The target is a thioredoxin-dependent peroxiredoxin from Deinococcus.

Target sequence: MPLHTGDRVPDFTAQQDSGRPYAPAPGRWRVLFFFPKTATTHCQLQARRYQALAAEFQAHGVDIVGVNGDPKQEQARFRELCKLDYPLLDDRKQEITTLFGVLDDPWPDEEVRRPRRETFLVAPDGIITDHWTEVNPGQDAETVLARVRERMEAELQV

Starting minibinder sequence: SLEGVMGSMDPTQLDFVQVLLDLAADAQRLLDADPRAAEELRSPIRDDLQPIEPEALAGLGFSPEQQRAVRAEFGGIFQRLLERAERRYAAARQ

Here is the predicted structure of the unmutated complex.
């Protein structure tokens, strides 16, 4: 069953592309961006835009997390090529993609299914506060950061 | 030239150009080390031709002059890398 805005993200276990365990940091927000294939120009652009804005996300208490099902060696090469410092989750079994309900229809030339390009903003209590479908890879990071800033201003007014 | 128009690009456009440059350099390094790597690179090389089509470049805000420069620099580079690699791969099989 797909997750929507307002849903709590169920607990899941995950490893990073390095093999180290991943767990959300207590008290922090996270943006989870799903991307279909590490080798494409658009996925690399999206990941680099997140890295370019990483200090601003960090300043607002938001962790960046990428989710993709390609093999670990392809993810490691993707990280090296794009010079990424944030976690990439190993979702080769597509358990996280399925949990969030973003598994795409099969691509014409491939038997494996891939995540759609969708992005989730998740509050520290695990509630999905924002969900973007049909994400533009060149604009995703800036769009999410603008929303983060808007939410942080709203929190100060409470 | 590409260098001639890069000064007018915004940060997203510069990152896009850098992605294309890094992909080409990485493909060159892999193929220089082992021409049989061509099969591993086929899908990324083929997919990368779509991002420089005029509609895709316009969608990132590139001007017509910028589009011409990007397409001139990258429009044949991935195809040339692929053709070179396939020739070397075929020779290595024989």
């Amino acid at each position: 069953m797909p997750l929507h805005t307002g849903d709590r993200v169920p607990d899941f276990t995950a490893q990073q592309d390095s093999g180290r365990p991943y767990a959300p940091a207590p008290g922090r927000w996270r943006v989870l961006f799903f991307f279909p294939k590490t080798a494409t120009t658009h996925c690399q652009l999206q990941a680099r835009r997140y890295q370019a804005l990483a200090a601003e996300f960090q300043a607002h208490g938001v962790d960046i997390v990428g989710v993709n099902g390609d093999p670990k060696q392809e993810q490691a090469r993707f990280r090296e090529l794009c010079k990424l410092d944030y976690p990439l989750l190993d979702d080769r079994k597509q358990e996280i993609t399925t949990l969030f309900g973003v598994l795409d229809d099969p691509w014409p030339d491939e038997e494996v299914r891939r995540p759609r390009r969708e992005t989730f903003l998740v509050a520290p209590d695990g509630i999905i506060t924002d969900h973007w479908t049909e994400v533009n890879p060149g604009q995703d990071a800036e769009t999410v950061l603008a929303r983060v800033r808007e939410r942080m201003e709203a929190e100060l007014q409470v | 030239s590409l260098e001639g128009v890069m000064g007018s690009m915004d940060p997203t456009q510069l990152d896009f150009v850098q992605v294309l440059l890094d992909l080409a350099a990485d493909a060159q390094r892999l193929l220089d080390a082992d021409p049989r790597a061509a099969e591993e690179l086929r899908s990324p090389i083929r997919d990368d031709l779509q991002p420089i089509e005029p509609e895709a470049l316009a969608g990132l805000g590139f001007s017509p002059e910028q589009q011409r420069a990007v397409r001139a620099e990258f429009g044949g580079i991935f195809q040339r890398l692929l053709e070179r690699a396939e020739r070397r791969y075929a020779a290595a099989r024989q």

All structures and binding effects described here are computed predictions, and none has been measured.

The first trial swaps F16->I in the binder's second helix, and predicted affinity is lower. F16 rests its ring against the target's T41 and L45, while the isoleucine variant cannot be placed on the target with confidence. Isoleucine is also hydrophobic, but its shorter, branched side chain probably cannot cover the same surface as a flat ring. The starting design remains the parent sequence, meaning the best design so far and the one on which the next swap is made.

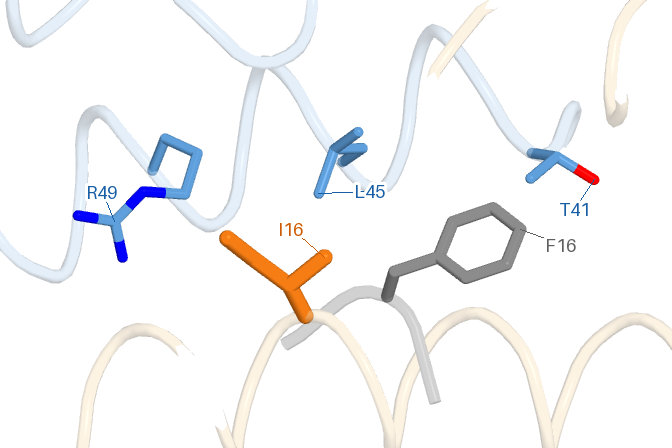
F16->I near target residues T41, L45 and R49, with the old side chain in gray, the new one in orange and the target's residues in blue. Each close-up shows one of several predicted models, with close polar atoms joined by dashes; the description keeps to bonds found in a majority of the models.

Next comes T12->Q, a turn earlier on the same helix, which also lowers predicted affinity. The binder's T12 hydrogen-bonds to the target's R49 and fits against both that arginine and G138 in a target loop. Glutamine can form hydrogen bonds too, but the variant has no reliable pose, so its extra length may be the problem.

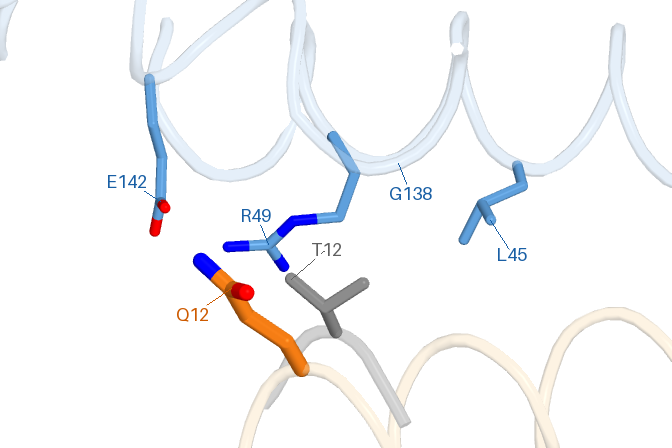
T12->Q, laid onto the parent's pose, with target residues L45, R49, G138 and E142.

With T12->E, predicted affinity is again lower than for the parent sequence. A glutamate might seem a natural partner for the target's positively charged R49, yet no dependable binding arrangement emerges. It is about as long as glutamine, and the charge may not compensate for a poor fit where threonine sat.

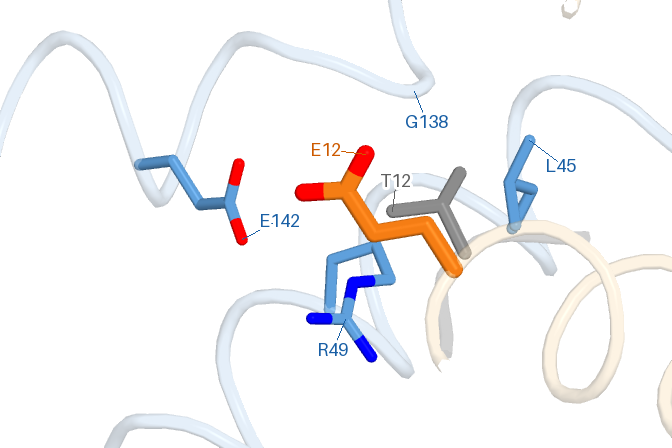
T12->E on the parent's pose, beside the target's L45, R49, G138 and E142.

The swap P11->W leaves predicted affinity about the same. The binder's proline only grazes the target's R49, and the much larger tryptophan does no more. This position seems to lie at the rim of the interface, where added bulk has little to press against. The parent sequence keeps its proline.

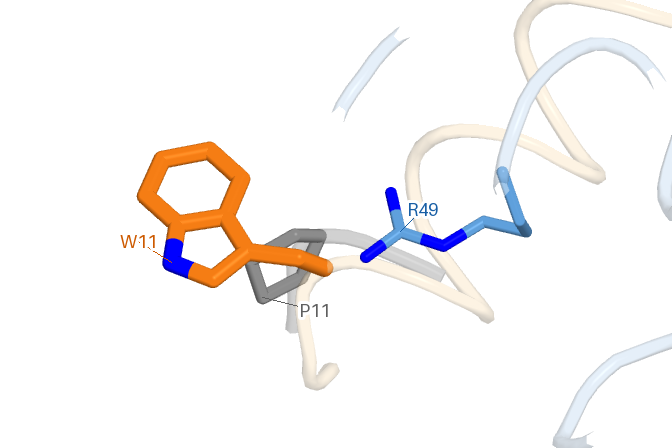
P11->W next to the target's R49.

Over in the binder's fourth helix, L60->E gives lower predicted affinity. L60 leans on the target's L45, the same leucine that the binder's F16 touches, and the glutamate variant has no trustworthy pose. A likely reason is that a charged group pays to shed its water and gets little back from a hydrocarbon neighbor.

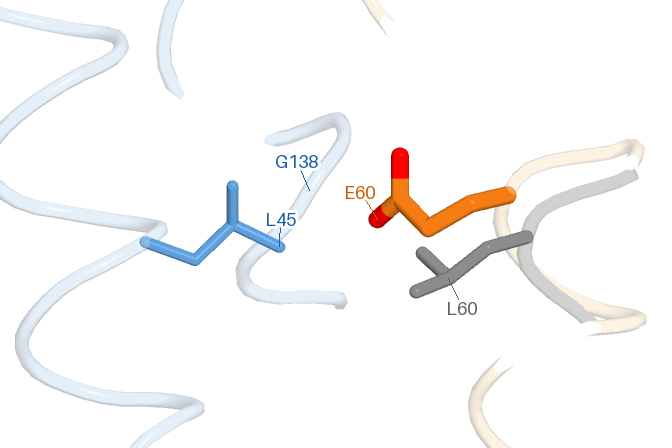
L60->E, overlaid on the parent's pose, with target residues L45 and G138.

Back on the second helix, L23->Q makes predicted affinity much higher. Leucine simply lies against the target's T41 and Q44. Glutamine hydrogen-bonds to both of them and to the backbone of the target's A39. This patch is polar, and an amide that can both donate and accept hydrogen bonds appears to satisfy groups that leucine could only cover. The Q23 variant becomes the parent sequence.

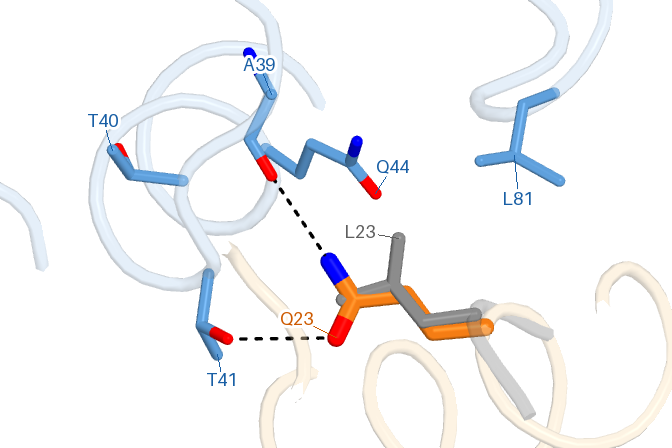
L23->Q among target residues A39, T40, T41, Q44 and L81.

T12->Q is tried on this new background, and predicted affinity is much lower. In the parent sequence, T12 now nestles against the target's L45, R49 and G138, with hydrogen bonds to R49 and the G138 backbone. Glutamine once more leaves the binding pose uncertain, consistent with a space too tight for a long side chain.

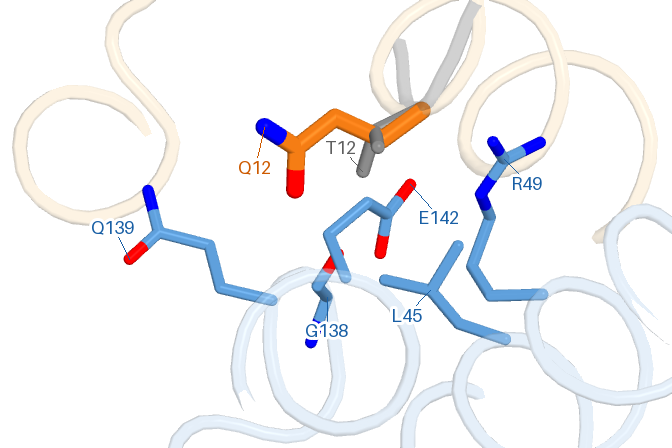
T12->Q with the target's L45, R49, G138, Q139 and E142.

Predicted affinity is also far lower after V19->H. The binder's V19 sits among the target's T41, Q44 and R48, whereas histidine touches only Q44, to which it hydrogen-bonds, and the whole binder shifts. In the new pose, binder L20 meets target T41, and binder D47 hydrogen-bonds to target T40 and touches H42. However, the binder's T12 loses its contact with target L45 and its hydrogen bonds to R49 and the G138 backbone. The larger ring seems to push the helix out of its seat, at a cost the new contacts do not repay.

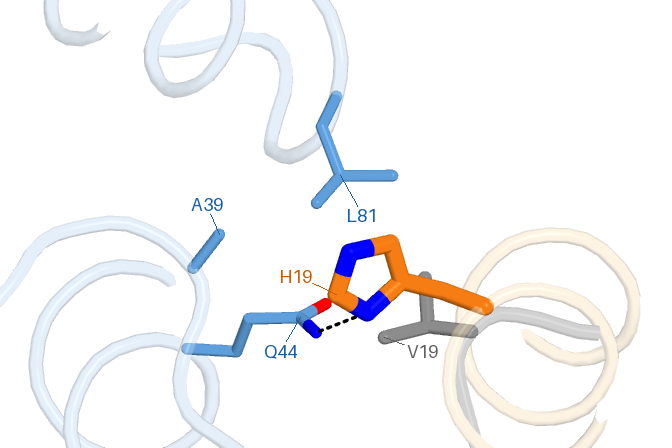
V19->H, with the old binder laid onto the new pose, near target residues A39, Q44 and L81.

The trial of F16->H ends with much lower predicted affinity. Histidine keeps a flat aromatic ring where phenylalanine covered the target's T41 and L45, but no convincing complex is predicted. Its ring is smaller and more polar, which suggests that aromatic character alone is not enough here.

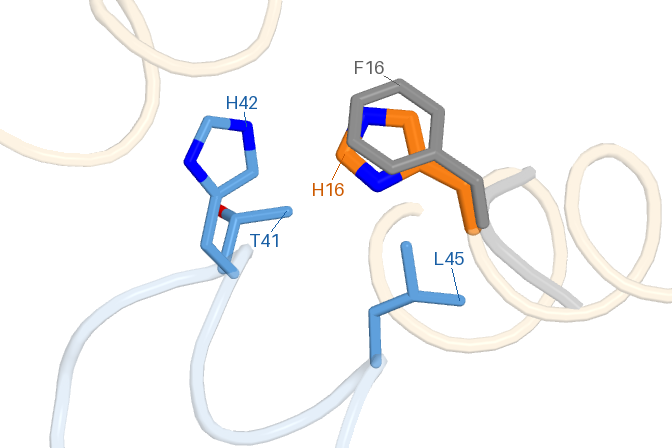
F16->H, placed on the parent's pose, with the target's T41, H42 and L45.

Making the swap L60->K sends predicted affinity far lower. The leucine that rested on the target's L45 is gone, and the binder's placement becomes unreliable. Since both a negative and a positive side chain fare poorly here, the loss of a hydrophobic partner for L45 is a more plausible cause than the sign of the charge.

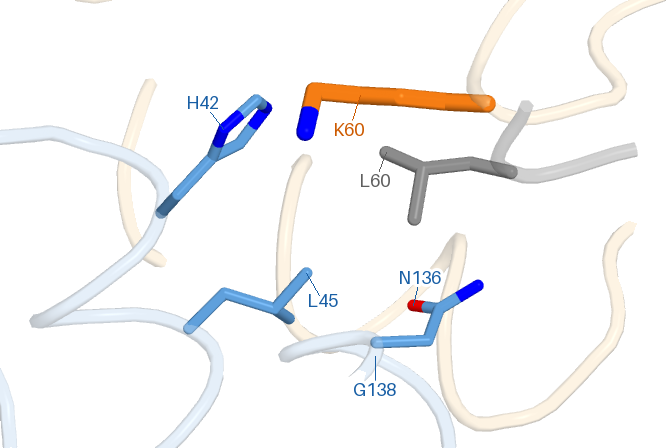
L60->K on the parent's pose, alongside target residues H42, L45, N136 and G138.

For F16->D, predicted affinity is much lower than the parent's. Aspartate is short and charged, nearly the opposite of the ring that spans the target's T41 and L45. There is no firm pose to inspect, but it would be expected to leave that surface poorly covered.

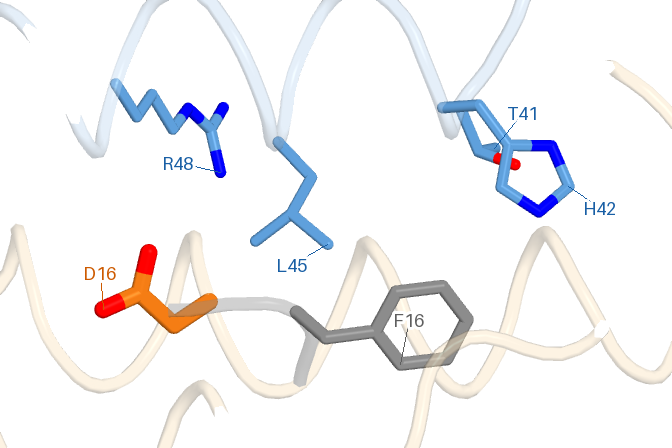
F16->D near the target's T41, H42, L45 and R48.

Repeating F16->I, now with Q23 in the binder, yields much lower predicted affinity. As before, replacing the ring on the target's T41 and L45 leaves no well-defined complex. The hydrogen bonds from Q23 apparently cannot stand in for the packing two turns away.

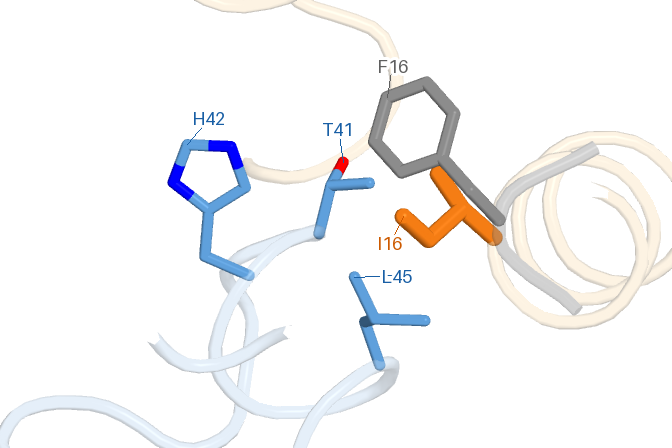
F16->I, laid onto the parent's pose, beside target residues T41, H42 and L45.

In the binder's third helix, P51->A brings higher predicted affinity. P51 touched the target's T41 in the starting design but has no consistent contact in the current parent, and alanine settles against T41. Elsewhere, binder D47 gains contact with target T40, and the backbone of binder G59 hydrogen-bonds to target N136. The binder's D48 now bonds to T41 through its side chain instead of its backbone, while Q23 loses its bond to that threonine. Proline tends to distort helices, so removing it may let this one sit more comfortably. A51 joins Q23 in the parent sequence.

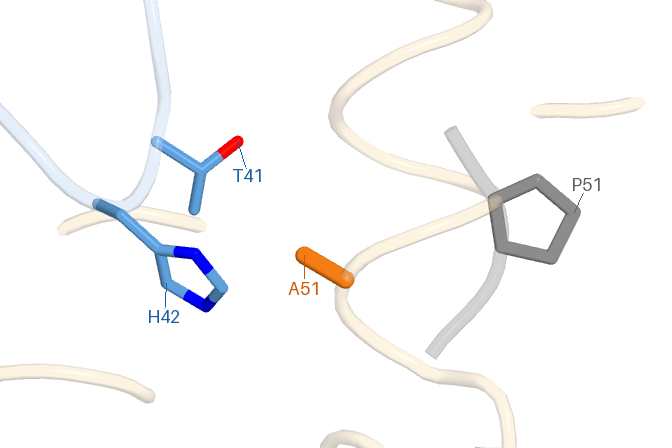
P51->A, with the old binder laid onto the new pose, next to the target's T41 and H42.

Against this updated parent, F16->N has much lower predicted affinity. Asparagine still reaches the target's L45 but loses phenylalanine's contact with T41. A small polar amide seems unable to bridge these residues as the broad, nonpolar ring does.

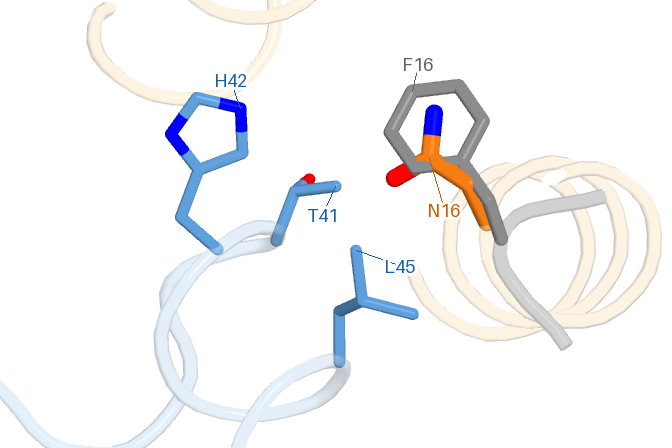
F16->N with target residues T41, H42 and L45.

With F16->Q, predicted affinity is likewise far lower. Glutamine is a carbon longer than asparagine, yet the variant finds no credible pose. Extra reach probably does little when the group offered to the target's T41 and L45 is polar and flexible.

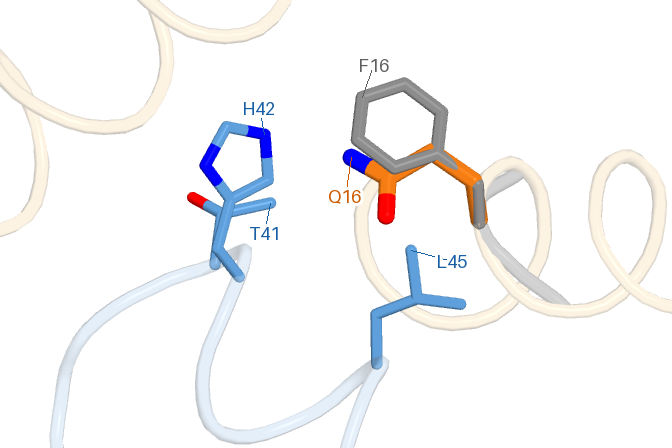
F16->Q, overlaid on the parent's pose, near the target's T41, H42 and L45.

The swap D48->A, in the binder's third helix, results in higher predicted affinity. Aspartate hydrogen-bonds to the target's T41, and alanine hardly reaches it. Meanwhile, the binder's Q23 regains its hydrogen bond to T41 and lies against the target's T41 and Q44, though it gives up its bond to Q44. D48 may have been competing with Q23 for the threonine, or its charge may have been costly to bury; the contacts do not settle which. A48 is carried into the parent sequence.

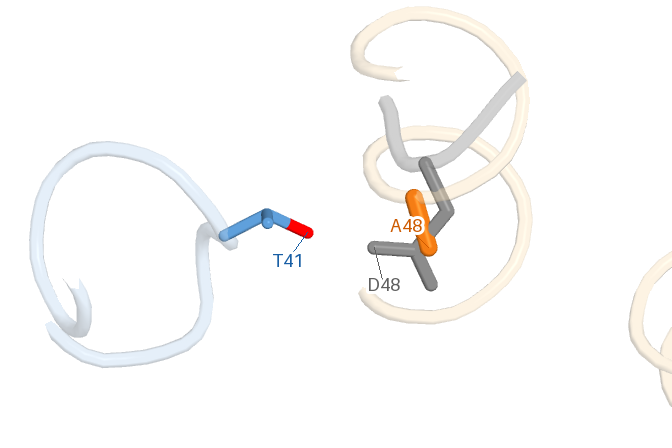
D48->A beside the target's T41.

After T12->A, predicted affinity is essentially unchanged. Alanine touches the target's R49 and G138, but lacks threonine's contact with L45 and its hydrogen bonds to R49 and the G138 backbone. Taken with the glutamine and glutamate results, this suggests that small size matters more here than hydrogen bonding. The parent sequence retains T12.

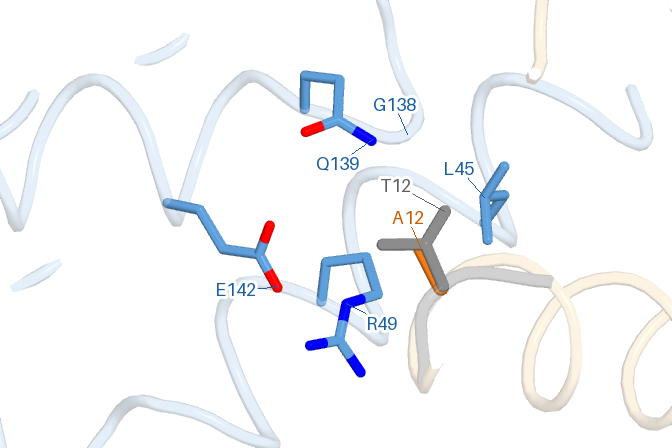
T12->A among target residues L45, R49, G138, Q139 and E142.

Swapping V19->E makes predicted affinity much lower. Valine fits against the target's T41, Q44 and R48, and although glutamate could in principle pair with that arginine, the variant cannot be positioned reliably. As with histidine, a larger and more polar side chain seems ill suited to this enclosed spot.

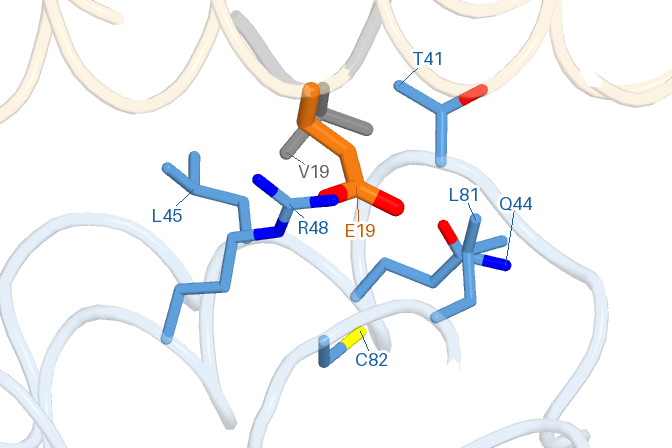
V19->E on the parent's pose, with the target's T41, Q44, L45, R48, L81 and C82.

The best design overall carries L23->Q, P51->A and D48->A. Its predicted affinity is much higher than that of the starting design, and its interface is modelled with confidence.

Final sequence: SLEGVMGSMDPTQLDFVQVLLDQAADAQRLLDADPRAAEELRSPIRDALQAIEPEALAGLGFSPEQQRAVRAEFGGIFQRLLERAERRYAAARQ

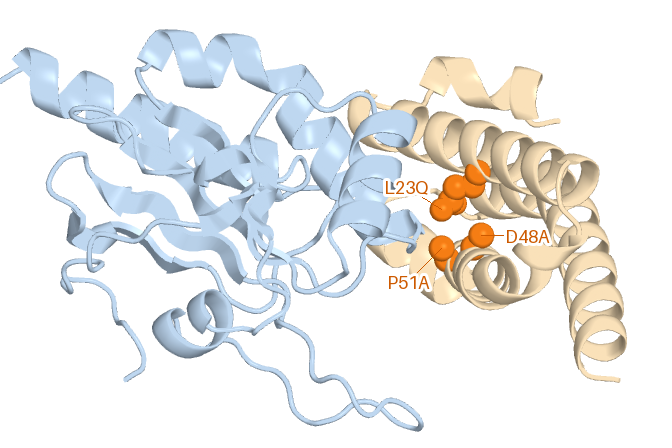
The whole final complex, with the target in pale blue, the binder in pale orange and the side chains that differ from the start as orange spheres.

For this target, the predictions favor a hydrophobic center with polar contacts around it. The center consists of the binder's F16 across target T41 and L45, a compact V19 among target T41, Q44 and R48, and L60 against target L45. Phenylalanine outranks every replacement tried at position 16, including hydrophobic isoleucine and aromatic histidine. Beside this center, binder position 23 does much better with glutamine than leucine, hydrogen-bonding to the target's T41 and A39 backbone. Position 12 suits a small residue, threonine or alanine, next to the target's R49 and G138.

On the binder's third helix, alanine is favored over aspartate at 48 and over proline at 51, while D47 hydrogen-bonds to both the side chain and backbone of the target's T41. The modelled interface also has salt bridges from binder D15 to target R49 and from binder D22 to target R48, plus hydrogen bonds from binder S43 to target K37 and from the binder's G59 backbone to target N136. No trial tests these residues or D47 directly.

The predictions argue against polar or charged side chains at binder positions 16, 19 and 60, and against long ones at 12, even when a nearby target arginine makes a negative charge look attractive. Extra bulk at position 11 brings no predicted gain.